Minibinder edits against a halobacterial UspA-like protein

The target is a universal stress protein UspA-like protein from Halobacteria.

Target sequence: MYQRILLPTDGSESAHAALDHALDIARQYDAELHVLHVVSAAYAEGGPGHATAVEALEEHGEETFERIRERTEALDVETACEQRHGEPHAVIVEYADDADCDLTVMGTHGRTGLQRYLLGSVTEKVVRTSDVPVLTVRHGGSGE

Starting binder sequence: QLIVPVELLGRRYRMDLDDFQPVHSRKAPLYIYALVDDDGREATLIVIYDPDDLSRPTDALLQRGEGEFQDADIAAVDAALRRR

Computed backbone of the complex, before any changes:
């Protein structure tokens, strides 16, 4: 049923539940996993701090890809990792079309603590505008 | 939970010092905070640190809603962070 699954990520720890679900589905359907990190256009050239923030977020995205590849290789899930710049929800929807993804798996947030804020509003907008199914995954509290 | 006030770019925000996302980078470590103003409007604050002294913030960037990030008063941010 599914052949290409999109997993947008912000590199936060709260994204782990979405990754777990995407990997389970990819293994079940022998699907390719597409991991997408978007560096927001809101960091557009404004000065040294802006450039510094963009570089840090790009580096963080690459480290996230490395961690995800370690898991996907261990599970024999074919994986493509890509980093793009732009408005996150628009880039996610455009990538799904460009790469012929047929499912988007995204985290929501609702866990108290540190890494939830940025993905929630992006997720809402993707759900409203996506042309493919969107599976939203809440961070469950069970013994992770 | 430690919520403190901070005034940035002419608007008063509330900032939870215990609720942030670290972005680990050897060149430019930074933390991302969610802020809420008195009207309930959200903003995002990025605090960039000196890689050689992680107690020393060097830059702050504020995004109101989904707008562009703007430079924010680092001294005001540092003062708020020291309330920890």
């Amino acid at each position: 049923m599914y052949q290409r699954i999109l997993l947008p990520t912000d590199g936060s720890e709260s994204a782990h539940a979405a990754l777990d679900h995407a990997l389970d589905i990819a293994r079940q359907y022998d699907a390719e996993l597409h991991v997408l990190h978007v560096v927001s256009a809101a960091y557009a050239e404004g000065g040294p701090g802006h450039a510094t923030a963009v570089e840090a977020l790009e580096e963080h995205g690459e480290e996230t890809f490395e961690r995800i590849r370690e898991r996907t290789e261990a599970l024999d899930v074919e994986t493509a990792c890509e980093q793009r710049h732009g408005e996150p929800h628009a880039v996610i929807v455009e990538y799904a079309d460009d790469a012929d993804c047929d499912l988007t798996v995204m985290g929501t947030h609702g866990r108290t603590g540190l890494q939830r804020y940025l993905l929630g509003s992006v997720t809402e907008k993707v759900v409203r505008t996506s042309d493919v199914p969107v599976l939203t995954v809440r961070h469950g509290g069970s013994g992770e | 939970q430690l919520i403190v006030p901070v005034e940035l770019l002419g608007r008063r925000y509330r900032m939870d010092l215990d609720d942030f996302q670290p972005v680990h980078s050897r060149k430019a470590p930074l933390y991302i905070y969610a802020l809420v103003d008195d009207d309930g409007r959200e903003a995002t604050l990025i605090v960039i640190y000196d890689p050689d002294d992680l107690s020393r913030p060097t830059d702050a960037l504020l995004q109101r809603g989904e707008g562009e990030f703007q430079d924010a008063d680092i001294a005001a941010v540092d003062a708020a962070l020291r309330r920890r």

All structures here are computed rather than measured, as is every call on whether an edit strengthens, weakens or maintains binding.

The first trial is Q21F/S25A/D59W, and for this variant we'd expect stronger binding than for the starting design. On the binder's third strand, Q21 only grazes the target, whereas F21 lies against target G11, S12, H60 and R111. Loop residue A25 gives up serine's hydrogen bond to target E59 but rests against both it and A56. On the sixth strand, W59 covers target P48 and G49, where aspartate hardly reached G49. Both new rings plausibly help by burying surface that the polar residues left open, though no edit can be credited alone. All three enter the baseline, the best design so far.

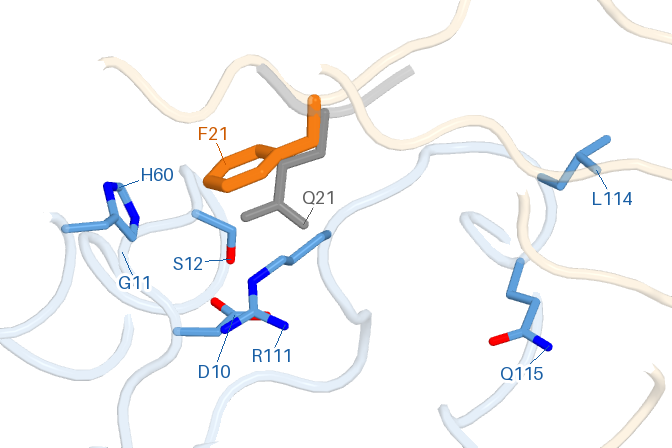
Q21F near target G11, S12, H60 and R111, with the old side chain in gray, the new one in orange and target residues in blue. Dashes in these pictures mark polar contacts in a single prediction; a bond that most other predictions lack is treated as absent in the text.

As a result of F20Y/P29V, predicted affinity increases. Binder loop residue 20 goes from no lasting contact to a faint one with target T112, and position 29, on the fourth strand, stays off the target. Binder L30 picks up target L57, while binder I48 and L61 lose target A53 and G49, respectively. These contacts do not explain the gain well, although valine generally suits a strand better than proline. Both edits are carried forward.

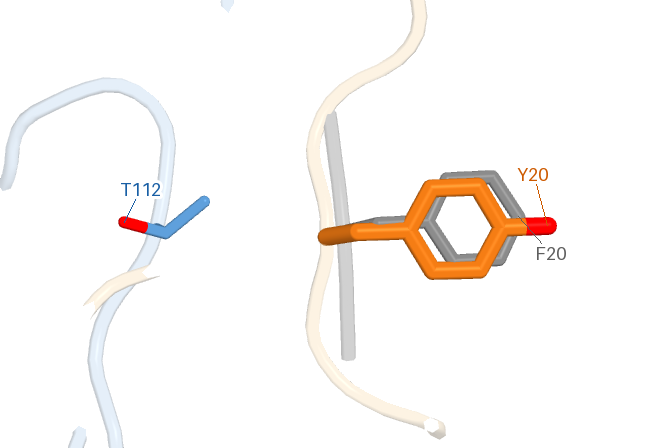
F20Y beside target T112.

Scoring W59Y suggests much poorer binding to the target. The tyrosine still meets target P48 and G49 but loses T52, which the tryptophan reaches in this baseline. The binder also shifts, taking its F21 off target S12 and R111 and its V23 off H60. Tryptophan's larger double ring seems to help hold the binder in position, and it stays.

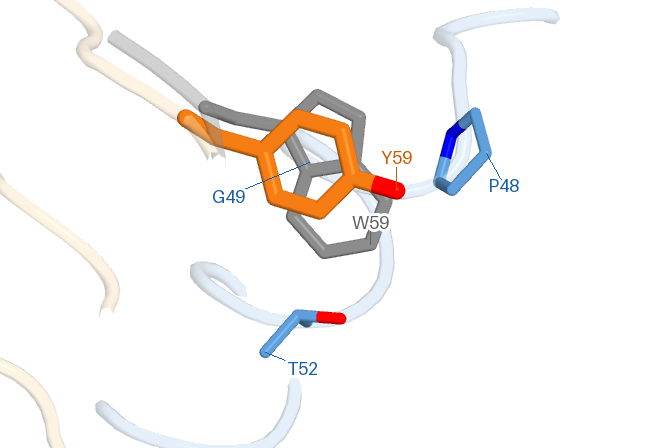
W59Y with target P48, G49 and T52.

If L30M were made, binding would probably be about the same. On the binder's fourth strand, methionine sits against the same helical target residues as leucine, A53, A56 and L57, though binder W59 loses target T52. This nonpolar patch appears to accept either greasy side chain. The baseline keeps L30.

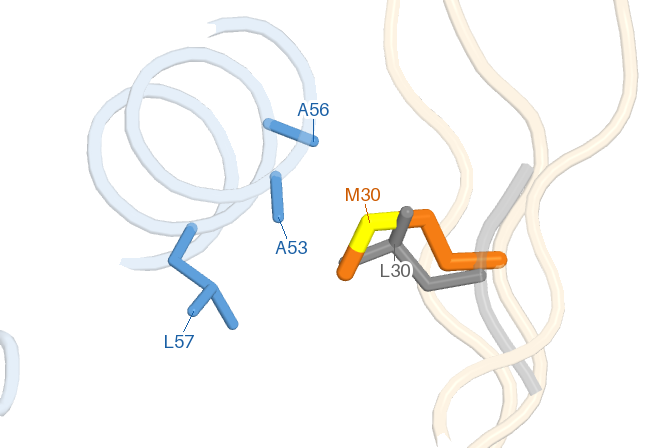
L30M with target A53, A56 and L57.

The next trial, A28Q/E68A, is predicted to weaken affinity sharply. Both positions are in binder loops. Residue 28 just brushes target T52 before and after, and A68 removes a like-charge pairing with target E45, which would ordinarily be welcome. Yet the binder moves, and its F21 loses target S12 and R111 while its V23 loses H60. The local contacts do not account for that movement, and neither edit is kept.

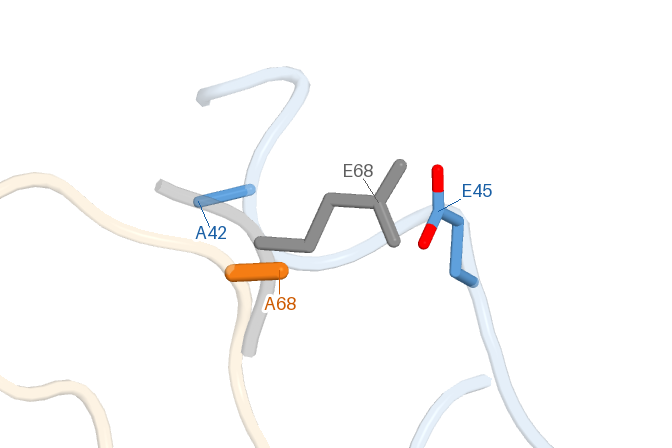
E68A near target A42 and E45.

For the F21Y/A25R/E66A variant, we'd expect weaker binding than the baseline's. Binder Y21 keeps the ring contacts and adds hydrogen bonds to target H60 and the backbone of G11. R25 also bonds to H60 and forms a salt bridge with target E63. Loop residue A66 no longer repels target E87, but it forfeits the salt bridge to K125, and binder R26 lets go of target E59. The new polar contacts may not repay these losses and the cost of shedding water. The baseline stands.

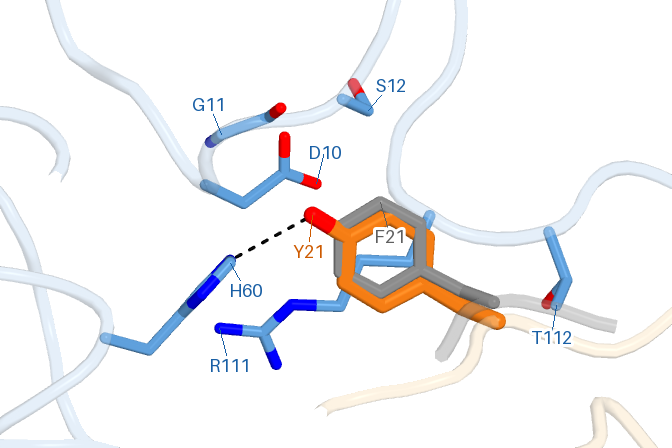
F21Y among target G11, S12, H60 and R111.

With F21Q/A25S/W59E, modelled affinity decreases. Binder Q21 trades the ring's contacts with target S12, H60 and R111 for a hydrogen bond to the D10 backbone. Likewise, binder E59 bonds to the backbone of target G49 instead of covering P48, G49 and T52. S25 touches the same residues as alanine. Hydrogen bonds look like a poor substitute for broad aromatic contact at these spots, and the edits are dropped.

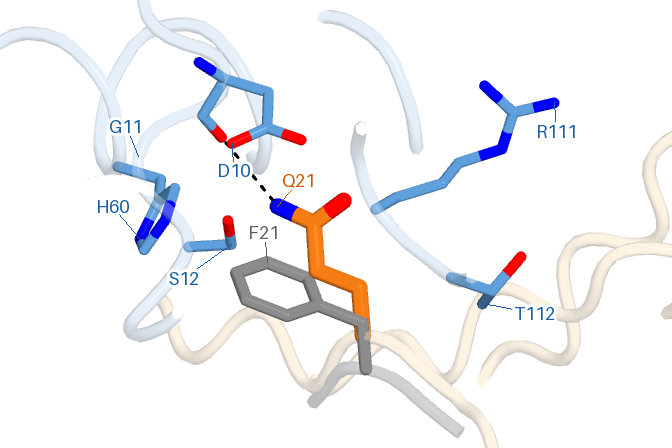
F21Q near target D10, S12, H60 and R111.

Scoring D16G/F21H/Q63R suggests poorer binding. G16, on the binder's second strand, loses a marginal contact with target L114. The smaller, more polar ring of H21 retains target S12 but not H60 or R111. On the sixth strand, R63 gains contact with target A42 and a salt bridge to E87. The reduced coverage at 21 is a plausible cause, though it is not isolated here. None of the edits is retained.

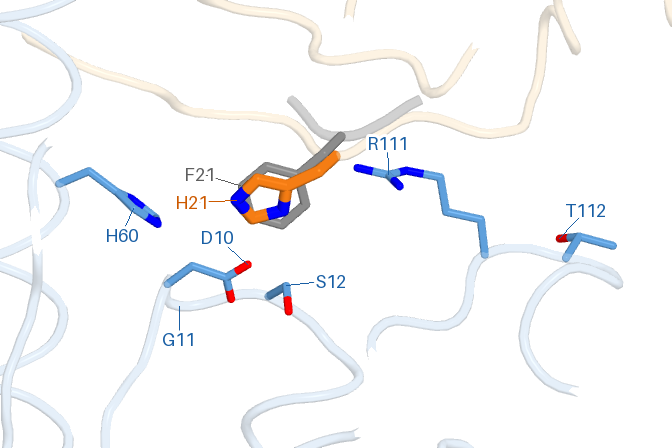
F21H near target S12, H60 and R111.

If A28Q/E66D were made, binding would probably be compromised. Binder Q28 now presses against target T52, and binder W59 loses that same residue. The shorter D66 keeps the salt bridge to target K125 and avoids E87, but no longer lies along the lysine. Both variants containing A28Q have fared worse, which hints that a longer side chain is unwelcome there, though each carried a second edit. The baseline is unchanged.

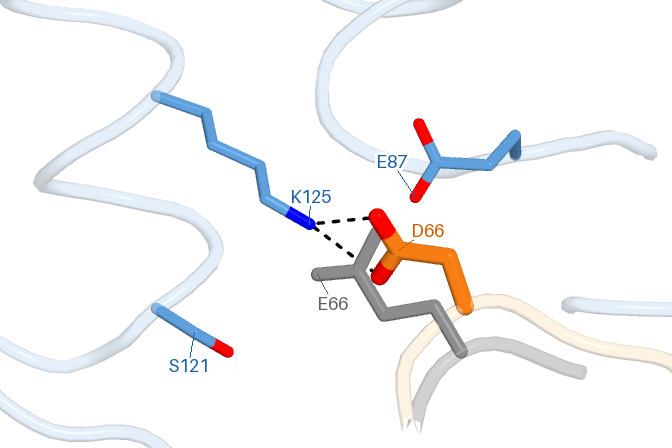
E66D near target E87 and K125.

A single edit, I46V, is predicted to improve affinity for the target. This residue on the binder's fifth strand rests against target Y43 in both forms, so the contacts offer no clear explanation. Valine keeps the branched, nonpolar character with one carbon fewer and may simply fit the tyrosine more comfortably. V46 joins the baseline.

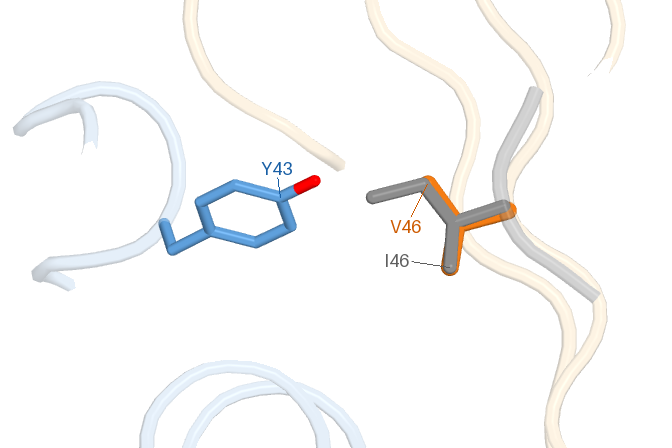
I46V beside target Y43.

For the D19I/A28L/A34M variant, we'd expect far weaker binding than the baseline's. The binder can no longer be placed reliably on the target, so the new contacts are unknown. Beforehand, binder loop residue D19 skims target G113 and L114, A28 skims T52 and A56, and A34, on the fourth strand, sits against L114. Replacing the alanines with bulkier residues could crowd the interface, but the blame cannot be assigned to any one edit. All are discarded.

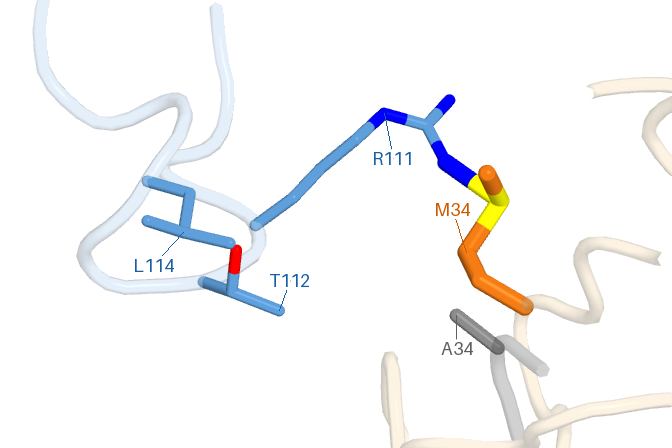
A34M near target R111, T112 and L114.

As a result of E68S/F69N, computed affinity decreases. In this binder loop, S68 stays lightly in touch with target A42 and loses a faint contact with E45. N69 preserves the backbone-to-backbone hydrogen bond with target A42 and still meets A42 and Y43, but the backbone hydrogen bond to H50 disappears. A small amide probably fills this spot less well than a phenyl ring. The pair is not adopted.

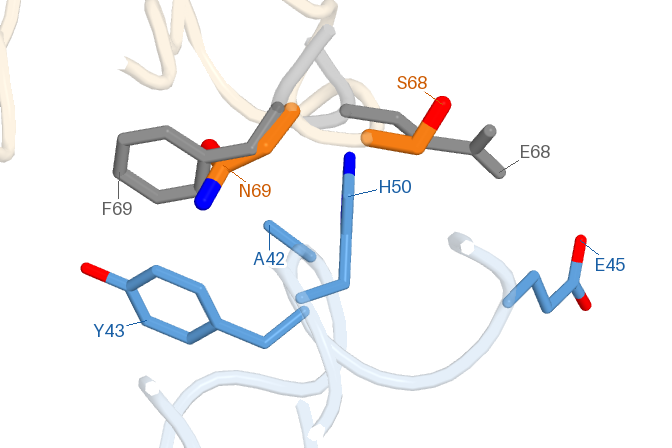
F69N and E68S near target A42, Y43, E45 and H50.

Scoring M15I/E68A suggests essentially unchanged binding. Position 15, on the binder's second strand, makes no persistent contact as either residue, and A68 only glances off target A42. Since E68A is tolerated here, A28Q becomes the likelier cause of the large drop with A28Q/E68A. The baseline stays as it is.

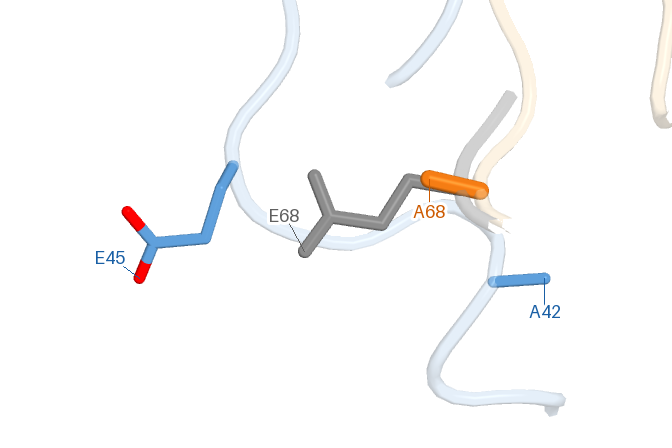
E68A beside target A42 and E45.

If E68Y were made, binding would probably be little affected. The binder's tyrosine settles against target A42, which glutamate only brushes, but the closer contact brings no evident benefit. Position 68 seems to lie at the rim of the interface, and E68 remains.

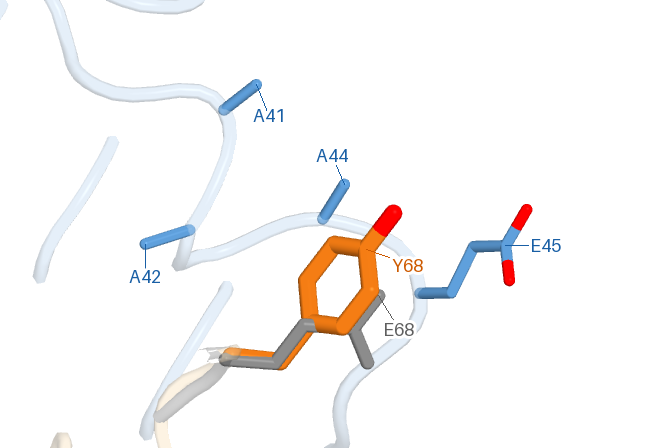
E68Y near target A42 and E45.

E68S on its own is predicted to leave affinity about as it is. The binder's serine has only a light contact with target A42, again consistent with a peripheral position. This result points to F69N as the source of the loss with E68S/F69N. The edit is not carried forward.

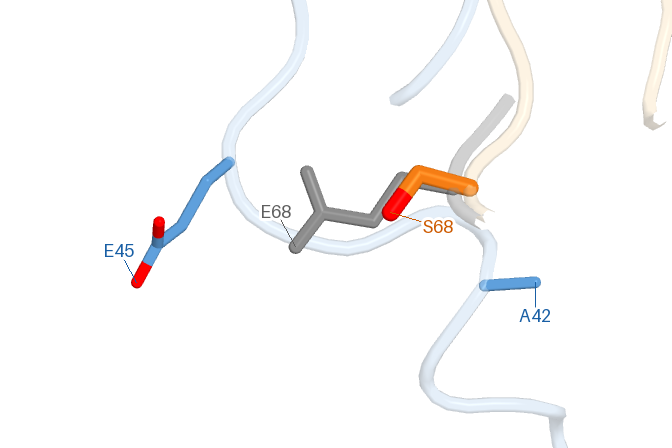
E68S near target A42 and E45.

For the L61I/Q63E variant, we'd expect binding to fall below the baseline's. Both edits are on the binder's sixth strand. L61 spans target Y43, G49 and H50, whereas I61 reaches only H50. Binder E63 gains a hydrogen bond to target S40 but brings its negative charge close to target E87. Nearby, binder V46 loses target Y43, and F69 loses its backbone hydrogen bonds to A42 and H50. Either the altered branching or the repulsion could unsettle this cluster, and neither edit is kept.

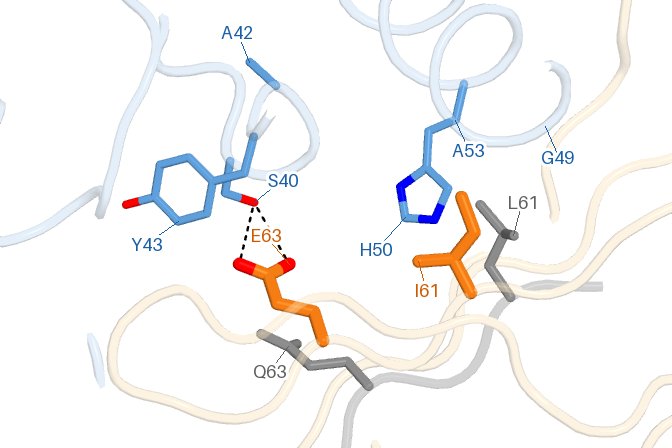
L61I and Q63E among target S40, A42, Y43, G49 and H50.

With F21V/E42R/G67D, predicted affinity goes down. Binder V21 holds none of the ring's contacts with target G11, S12, H60 and R111, presumably because it is too short. On the binder's fifth strand, residue 42 moves from target L114 to Y117, while loop residue 67 remains marginal to target A42. The emptied site at 21 is a likely contributor, though the other edits may share in the loss. The baseline holds.

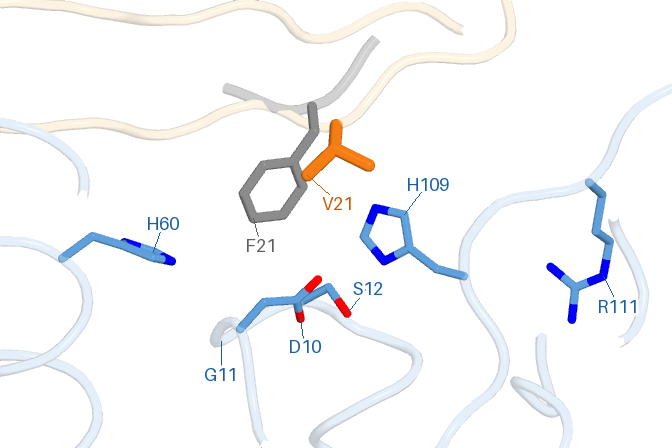
F21V near target G11, S12, H60 and R111.

Scoring A25V/F69L suggests far poorer binding. Binder V25 still meets target A56 and E59, and L69 keeps the backbone hydrogen bonds while touching target A42, Y43 and H50. The losses fall on neighbors: binder R26 no longer rests against target E59, and L61 leaves Y43. Binder E66 also comes near the like charge of target E87. Extra bulk at 25 or the missing ring at 69 could be responsible, but the contacts hardly explain so large a drop. Both edits are set aside.

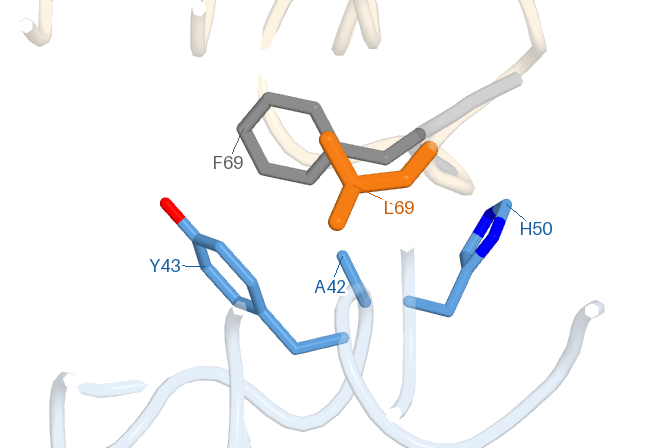
F69L with target A42, Y43 and H50.

If F21K were made, binding would probably be weakened. The binder's lysine turns to target D10, forming a salt bridge and a hydrogen bond to its backbone, and abandons G11, S12, H60 and R111. As a lone edit, this is the most direct evidence that the site prefers a flat nonpolar ring even to a complementary charge. F21 stays.

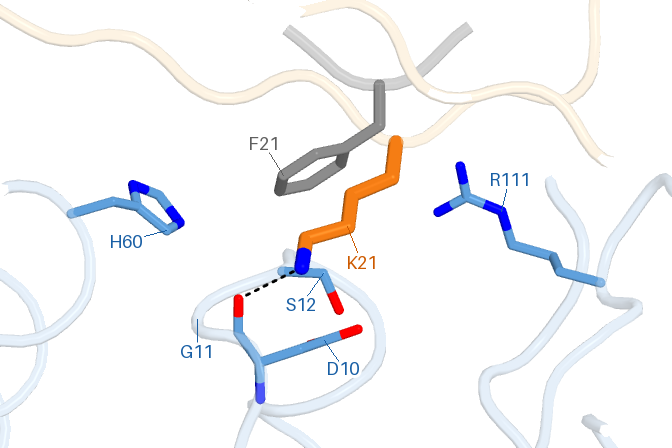
F21K near target D10, G11, S12, H60 and R111.

The best design overall carries F20Y/Q21F/S25A/P29V/I46V/D59W. It is predicted to bind far better than the starting design, and its interface is modelled with confidence.

Final binder sequence: QLIVPVELLGRRYRMDLDDYFPVHARKAVLYIYALVDDDGREATLVVIYDPDDLSRPTWALLQRGEGEFQDADIAAVDAALRRR

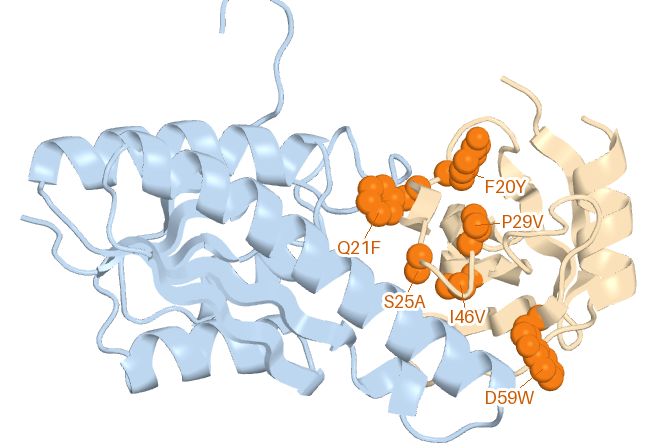
The whole final complex, with the target in pale blue, the binder in pale orange and side chains that differ from the start as orange spheres.

Against this target, the predictions favor aromatic rings at three binder positions: F21 against target G11, S12, H60 and R111, W59 over target P48 and G49, and F69 beside target A42 and Y43, with its backbone bonded to A42 and H50. Every variant replacing one of these fares worse, although only F21K and W59Y are tested alone.

Between the rings, the predictions favor modest nonpolar side chains. Binder V23 and L30 cover the target helix bearing A53, A56, L57 and H60, with methionine also acceptable at 30. Binder V46 and L61 meet target Y43, and valine is preferred to isoleucine at 46. Binder R26 and E66 supply salt bridges to target E59 and K125. Y20 and V29 help as a pair for unclear reasons, while position 68 tolerates small and large residues alike.

The main thing to avoid is trading ring contact for a hydrogen bond or salt bridge. On weaker evidence from combined edits, the predictions also favor keeping alanine at binder positions 25, 28 and 34, and keeping acidic residues away from position 63, which lies near target E87.